Student: The target is an RNase A-like domain-containing protein from Enterobacterales. Its site is largely helical, with acidic, basic and greasy side chains close together. How can an antibody Fv satisfy all of them at once?

Target sequence: MARHIGQTDEQMIARLGVPKAPARASTFYNIRHAELLISDALSVKGHQIESALKYMQPGSRLRLDHRFNISTGRYIDKGTTSFKKSFGLRVIIEAKKLGDKTYYIVTAYPVP

Starting Fv: VH: QVQLVQSGGGLVKPGGSLRLSCAASGFTFNDYIMSWIRQAPGKGLEWVSDINSIFGRIEYADFVKGRLTISRDNVKNSMYLHMNSLRVEDTAVYYCARTRFGLDVWGQGTLVTVSA VL: EIVMTQSPGTLSLSPGETATLSCRASQMLEDELVAWYQQRRGQAPRLLIYGASERATDTPDRFRGSGSGTDFILTISRLEPEDFAVYYCQYRNDYTLTFGQGTKLEIK

Modelled complex:
């Protein structure tokens, strides 16, 4: 998650300038904004997460995508010159224990 | 019905201690950042502290200087403000609030009076 | 550290008029995490606007938030008697929440 919090234009451009760079770099504006977005998404998807975790093996992962009315952060696509505001969020969670409904947040980042 | 109900507070002498309580109902308490906000008589709103159990982060305003401690009990759906070494300038109404995209749910407020 | 400065300190208007309340940040706020609160006498604050321009649940549409960067505005059209209250702007950053000092909207 640190690569996705409060990154400058220069830091994101650098991430796109290496061999095998990702197709996009994105950042939350700051850590408190990231925490608010992630907490809200997890609350809204509470039943979905609970149901999925009931049958997930420990260490398996679930991708959660959620959209907001407010900007989640900024992004730039590889091969472009303009930073854009994002309104989507992706959260990856990992199951702790079979049937326990507990999980870790592996990573989270803004998406378009 | 989403609700925050506060208890505690009262009159205490300088150097004294007090515990404020905030009981939540009607929402999944564990998923939210919770905040304490205070307001001295006739003055504006002042942030005191935040607590986020998902990320294990606790933040305090600079004026706190270790004297006030926030905690939460996710089993009891409650948040606390433990107040120690109280000063006259800590006299205020203390509000608990739920954080979403703004402080969208507020408790009714609890008066703390610190007086010799 | 970011300071939110509200103006005017007091605004005297009549019902039916339009109020314009200002909140200025001491530096650029890219995330626009600015909120506005109403506090009526003897009551807890109430969230009106979040994200600079999004109305909170049950906020009447006569309340409009706008602005970006350093300058943020709350506009209240067609003032009603219950709108005469104190208004606070608020910003959050990595480690703190900061309130403006308040604008008192009073009946003329």

Tutor: We can judge mutations against the best design so far, the reference. Every structure and effect on binding here is a model's prediction, not a measurement. Numbering is sequential along each chain. Binder residues carry HC or LC, for heavy or light chain; the others are the target's.

Student: Take arginine in place of HC Ile33, which rests on Leu36. Does that strengthen or weaken binding?

Tutor: It is predicted to weaken it, and no reliable pose emerges. A charge probably suits that greasy contact poorly.

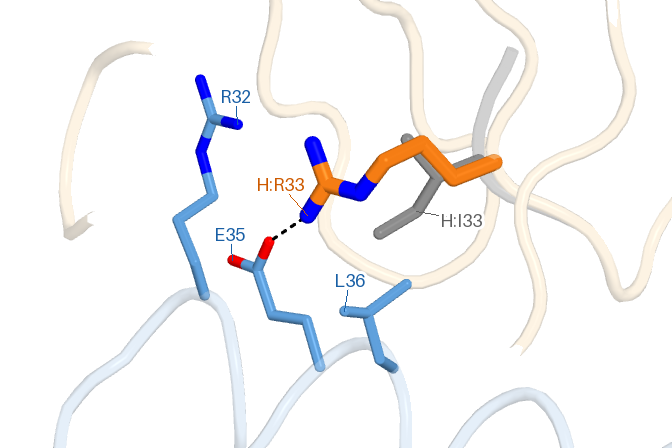
Arginine in place of HC Ile33, near Arg32, Glu35 and Leu36, with old side chains gray, new ones orange and target residues blue. Throughout, dashed lines are the polar contacts of just the one model drawn; a bond that most other predictions lack is treated as absent in the text.

Student: Now tryptophan in place of HC Asp50, methionine for HC Arg100 and threonine for HC Phe101. Asp50 of the HC pairs with Arg32, HC Arg100 with Asp40, and the ring covers Leu36, Leu37, Asp40, Phe68 and Ile70. Any cost?

Tutor: Yes, a large predicted loss, with no trustworthy pose. Salt bridges and a hydrophobic anchor go together, so the blame cannot be divided.

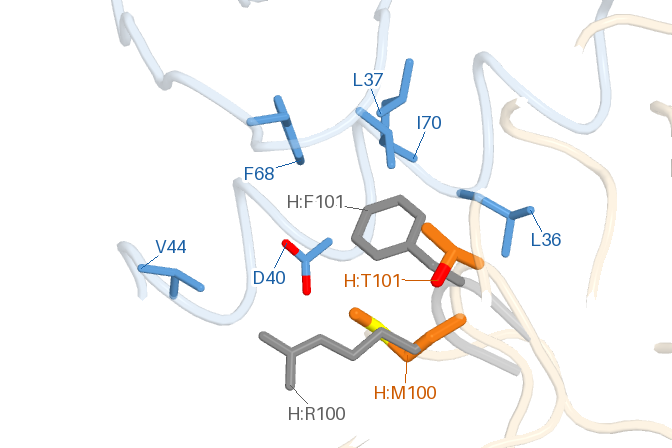
Threonine for HC Phe101 and methionine for HC Arg100, laid onto the earlier pose near Leu36, Asp40 and Phe68.

Student: Is leucine in place of HC Phe55 harmful, with alanine for HC Arg100 and arginine for LC Tyr91? The phenylalanine contacts Glu35, Ile38 and Ile105, the arginine pairs with Asp40, and the tyrosine grazes Asn30.

Tutor: Likely very harmful, and the pose is uncertain. Reduced hydrophobic cover and the missing charge pair are both suspects.

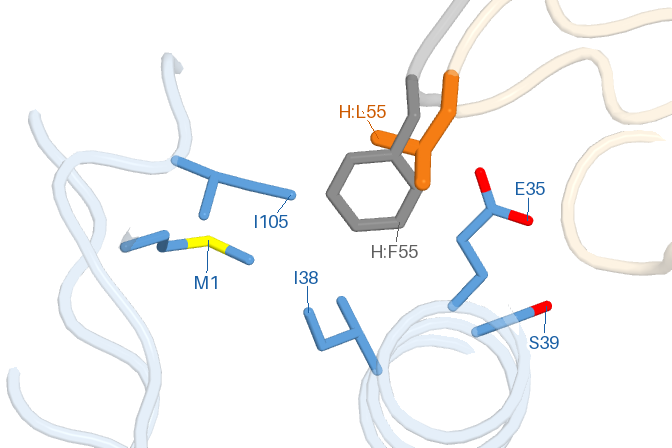
Leucine for HC Phe55, near Glu35, Ile38 and Ile105.

Student: Tighter or looser with serine in place of HC Asp50, asparagine for HC Arg57 and aspartate for LC Glu30? They pair with Arg32, Glu35 and Arg74, respectively.

Tutor: Much looser, by prediction, without a dependable pose. Removing charges that complement the helix may be responsible.

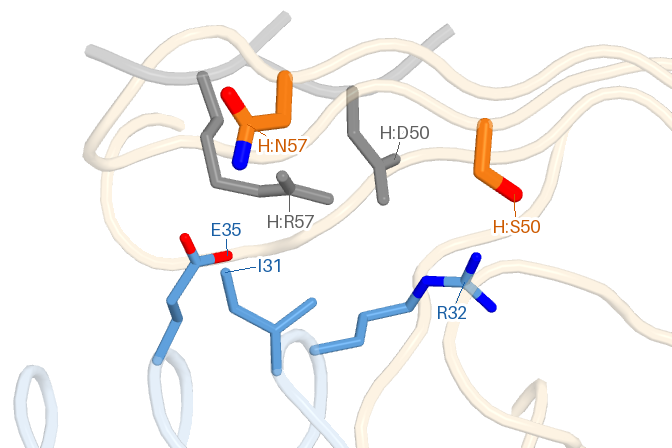
Asparagine for HC Arg57 and serine for HC Asp50, near Ile31, Arg32 and Glu35.

Student: What about glutamate in place of HC Thr99, which brushes Leu36, and tyrosine for LC Glu30, which contacts Tyr29 and pairs with Arg74?

Tutor: Predicted binding strengthens, making this the reference. HC Glu99 packs against Leu36, LC Tyr30 against Tyr29, and HC Glu59 gains a salt bridge to Arg32. Either mutation could be responsible, but the Arg74 pairing appears dispensable.

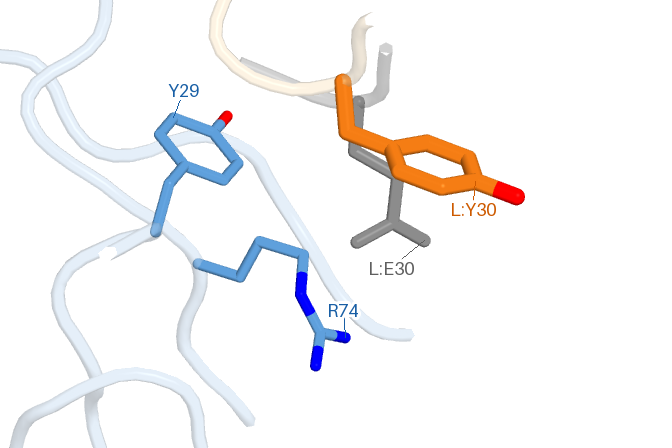
Tyrosine for LC Glu30, near Tyr29 and Arg74.

Student: Do we lose anything with glutamine in place of HC Arg100, tyrosine for LC Asp31 and asparagine for LC Leu33? The arginine pairs with Asp40, the aspartate contacts Tyr29, Asn30 and His33, and the leucine meets His33.

Tutor: Yes, predicted binding falls. The glutamine hydrogen-bonds to Asp40 and the tyrosine to His33, while the asparagine only skims Leu36. Those bonds may not repay the lost charge pair and leucine packing.

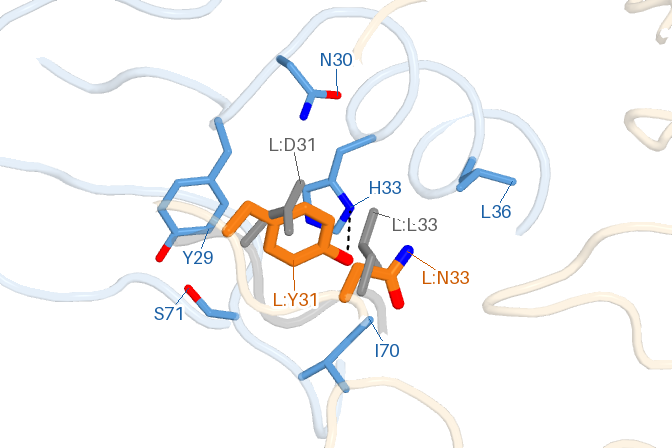
Tyrosine for LC Asp31 and asparagine for LC Leu33, near Tyr29, Asn30 and His33.

Student: Consider asparagine in place of HC Tyr32, arginine for HC Phe55 and aspartate for LC Arg92. The tyrosine bonds to Ser43, the phenylalanine covers Glu35, Ile38 and Ile105, and the arginine lies against the like-charged Arg32. Harmful?

Tutor: Likely so. LC Asp92 forms a salt bridge with Arg32, but both new HC side chains hardly reach the target. Lost aromatic packing may outweigh the improved charge match.

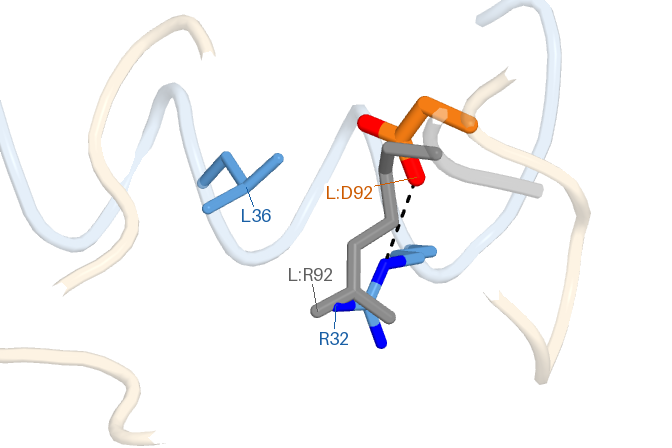
Aspartate for LC Arg92, near Arg32 and Leu36.

Student: Tighter or looser with serine in place of LC Asp94, which touches Asn30 and bonds through its backbone to Arg32?

Tutor: Neither, really, in the prediction. Serine keeps the Asn30 contact, so the charge seems unnecessary. The reference stays.

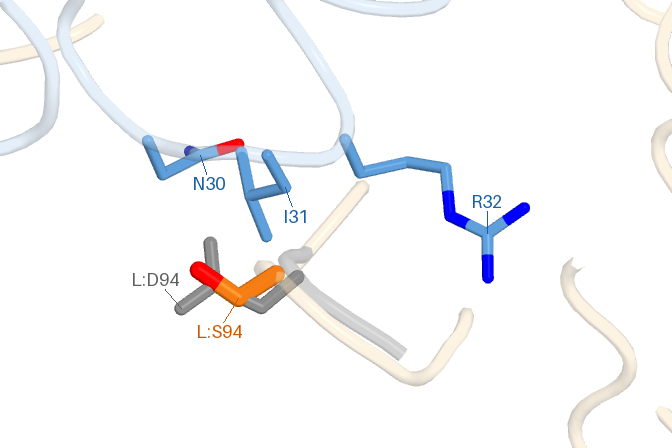
Serine for LC Asp94, near Asn30, Ile31 and Arg32.

Student: Does histidine in place of HC Tyr32, the partner of Ser43, strengthen or weaken binding?

Tutor: Predicted binding stays about the same, so it is not kept. Histidine scarcely reaches Ser43, but new bonds from LC Tyr50 and LC Glu54 to Asn69 may compensate.

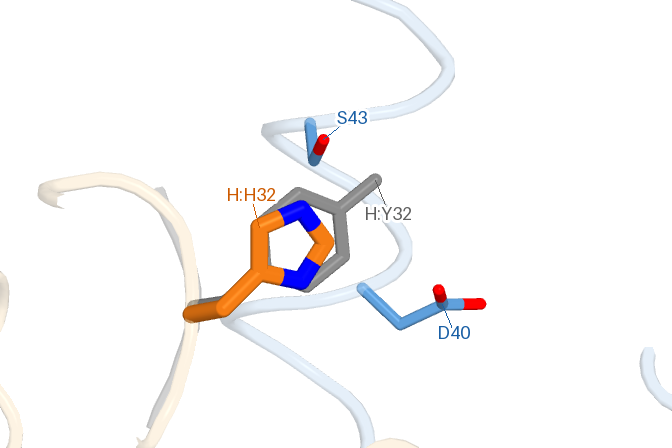
Histidine for HC Tyr32, near Asp40 and Ser43.

Student: Does glycine in place of LC Thr96, which has no consistent target contact, cost anything?

Tutor: No, it gains predicted binding and becomes the reference. Glycine makes no steady contact either, so contacts do not explain this; it may let the loop settle differently.

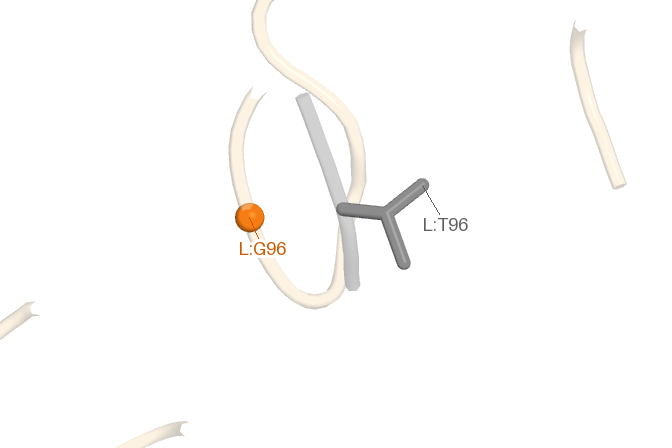
Glycine for LC Thr96, with no target residue close enough to draw.

Student: Is serine in place of HC Arg100 harmful, together with leucine for LC Tyr30? The arginine pairs with Asp40, and the tyrosine now only brushes Tyr29.

Tutor: Likely harmful. Leucine packs against Tyr29, and serine hydrogen-bonds to Asp40. Every design replacing HC Arg100 has fared worse, suggesting its charge matters, though none changes it alone.

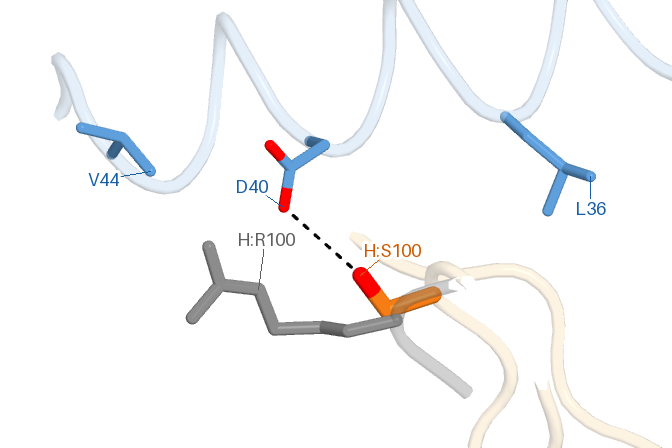
Serine for HC Arg100, near Leu36, Asp40 and Val44.

Student: Next come glutamate in place of LC Asp31, isoleucine for LC Tyr50 and threonine for LC Asn93. The aspartate contacts Tyr29, Asn30 and His33, the tyrosine rests on Ile70, and the asparagine grazes Arg32. Tighter or looser?

Tutor: Neither, by prediction, and the reference stands. Glutamate pairs with Lys85, while isoleucine and threonine make only glancing contacts. Gains and losses plausibly cancel.

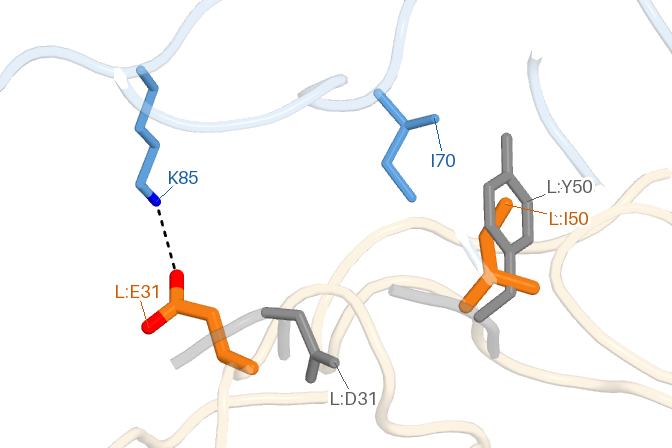
Glutamate for LC Asp31 and isoleucine for LC Tyr50, near Ile70 and Lys85, with the old binder laid onto the new pose.

Student: Stronger or weaker with asparagine in place of LC Glu54, tyrosine for LC Arg92 and serine for LC Asp94? The glutamate touches Asn69, the arginine lies on Arg32 and Leu36, and the aspartate's backbone bonds to Arg32.

Tutor: Predicted to be stronger, and all three are carried forward. LC Tyr92 packs across Arg32, His33 and Leu36 and hydrogen-bonds to His33. The serine bonds to Ile31's backbone, and the asparagine makes little contact. Trading repulsion for a fitted ring is a plausible reason, though this design does not isolate it.

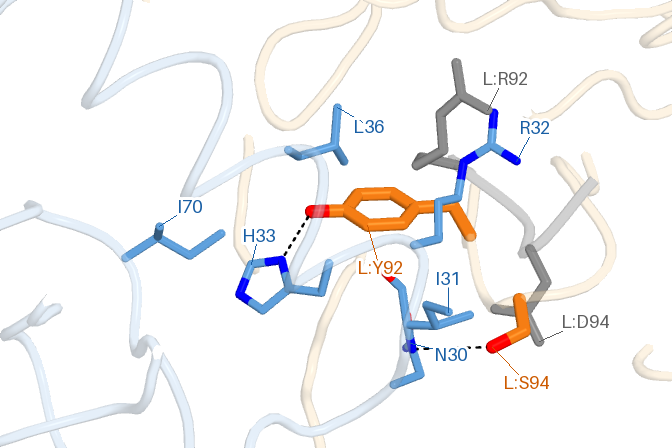
Tyrosine for LC Arg92 and serine for LC Asp94, near Ile31, Arg32, His33 and Leu36.

Student: Does aspartate in place of LC Glu32, which pairs with Lys85, cost anything?

Tutor: Yes, predicted binding drops. The salt bridge survives, but LC Ser94 loses its bond to Ile31. Perhaps the shorter side chain pulls the binder out of position to reach the lysine.

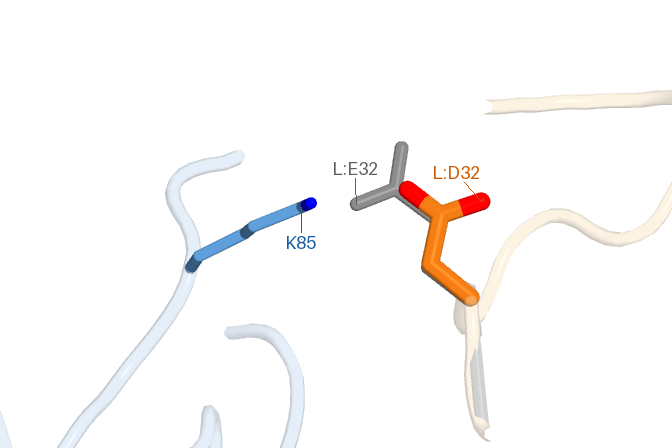
Aspartate for LC Glu32, near Lys85.

Student: Is aspartate in place of LC Tyr92, which spans Arg32, His33 and Leu36, likely to be harmful?

Tutor: Yes, likely severely so. Aspartate pairs with Arg32 but abandons His33 and Leu36. With this position isolated, the ring's coverage and hydrogen bond appear worth much more than an opposite charge.

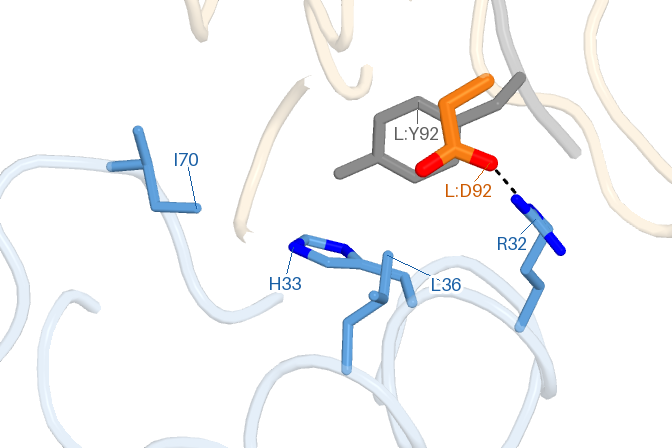
Aspartate for LC Tyr92, near Arg32, His33 and Leu36.

Student: Tighter or looser with histidine in place of HC Tyr32, now bonded to Asp40 and Ser43, and threonine for LC Ala52, which has no steady contact?

Tutor: Neither in the model, so neither is adopted. Histidine only brushes Ser43 and threonine stays clear of the target. The tyrosine's bonds again seem replaceable.

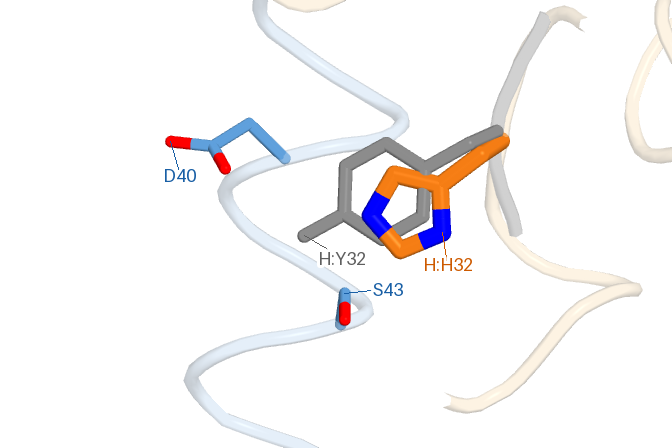
Histidine for HC Tyr32, near Asp40 and Ser43.

Student: Take leucine in place of HC Ile54, aspartate for LC Glu32 and glutamate for LC Asn93. They respectively touch Ser39, pair with Lys85, and graze Asn30 and Arg32. Stronger or weaker?

Tutor: Predicted to be weaker. Those contacts persist, but HC Tyr32 loses its bond to Asp40 and HC Phe101 leaves His33. LC Asp32, unfavorable alone, could account for it.

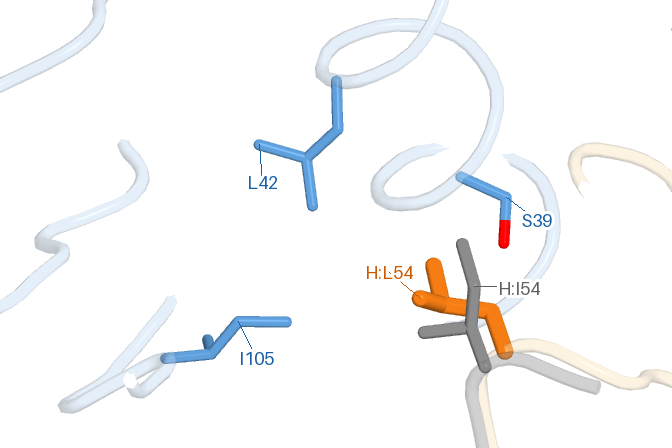
Leucine for HC Ile54, near Ser39, Leu42 and Ile105.

Student: Any cost from arginine in place of HC Ile33, on Leu36, combined with aspartate for LC Glu32, the partner of Lys85?

Tutor: Yes, predicted binding is lost. The aspartate keeps its pairing. The arginine leaves Leu36 and bonds to the backbone of Arg32, putting like charges together. Each mutation is unfavorable separately, so both may contribute.

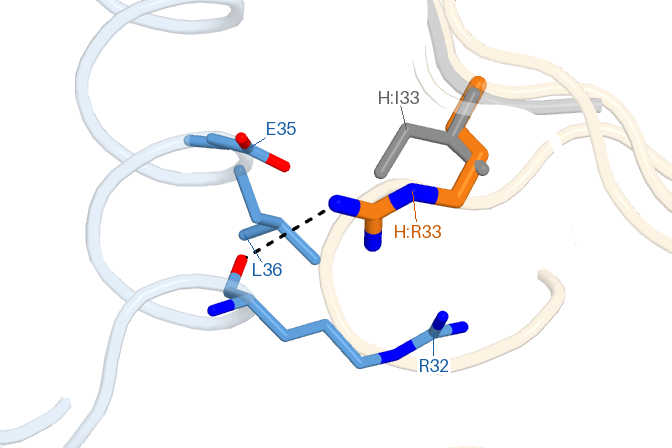
Arginine for HC Ile33, near Arg32, Glu35 and Leu36.

Student: Which design comes out best, then?

Tutor: The one with HC Glu99 and LC Tyr30, Asn54, Tyr92, Ser94 and Gly96. It is predicted to bind far better than the start, with a confidently modelled interface.

Final Fv: VH: QVQLVQSGGGLVKPGGSLRLSCAASGFTFNDYIMSWIRQAPGKGLEWVSDINSIFGRIEYADFVKGRLTISRDNVKNSMYLHMNSLRVEDTAVYYCARERFGLDVWGQGTLVTVSA VL: EIVMTQSPGTLSLSPGETATLSCRASQMLYDELVAWYQQRRGQAPRLLIYGASNRATDTPDRFRGSGSGTDFILTISRLEPEDFAVYYCQYYNSYGLTFGQGTKLEIK

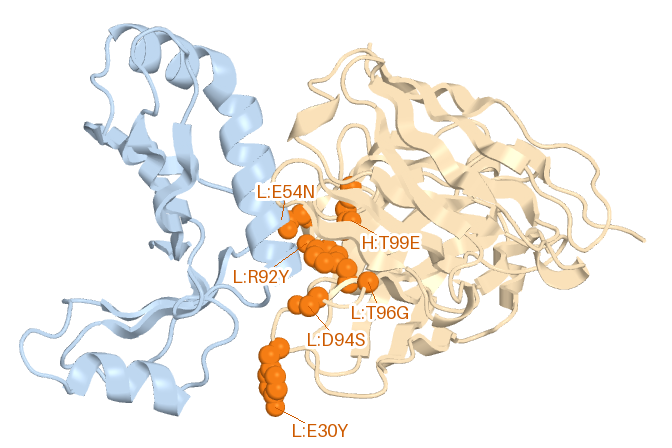
The final complex, with the target pale blue, the binder pale orange and side chains that differ from the start as orange spheres.

Student: What does this target want from a binder?

Tutor: The predictions favor hydrophobic cover bordered by matched charges. Keep HC Ile33 on Leu36 and a neutral aromatic at LC 92, where tyrosine spans Arg32, His33 and Leu36. Pair Lys85 with the longer acid, LC Glu32, and allow glycine at LC 96.

Other preferences rest on combined mutations and modelled contacts, so they are less certain. They include HC Phe101 over Leu36, Leu37, Phe68 and Ile70, and HC Phe55 against Ile38 and Ile105. HC Asp50 and HC Glu99 pair with Arg32, HC Arg57 with Glu35, and HC Arg100 with Asp40.

HC 32 tolerates histidine and LC 94 serine. The predictions argue against adding positive charge beside Arg32, shortening LC Glu32, or giving up aromatic packing merely to gain a salt bridge.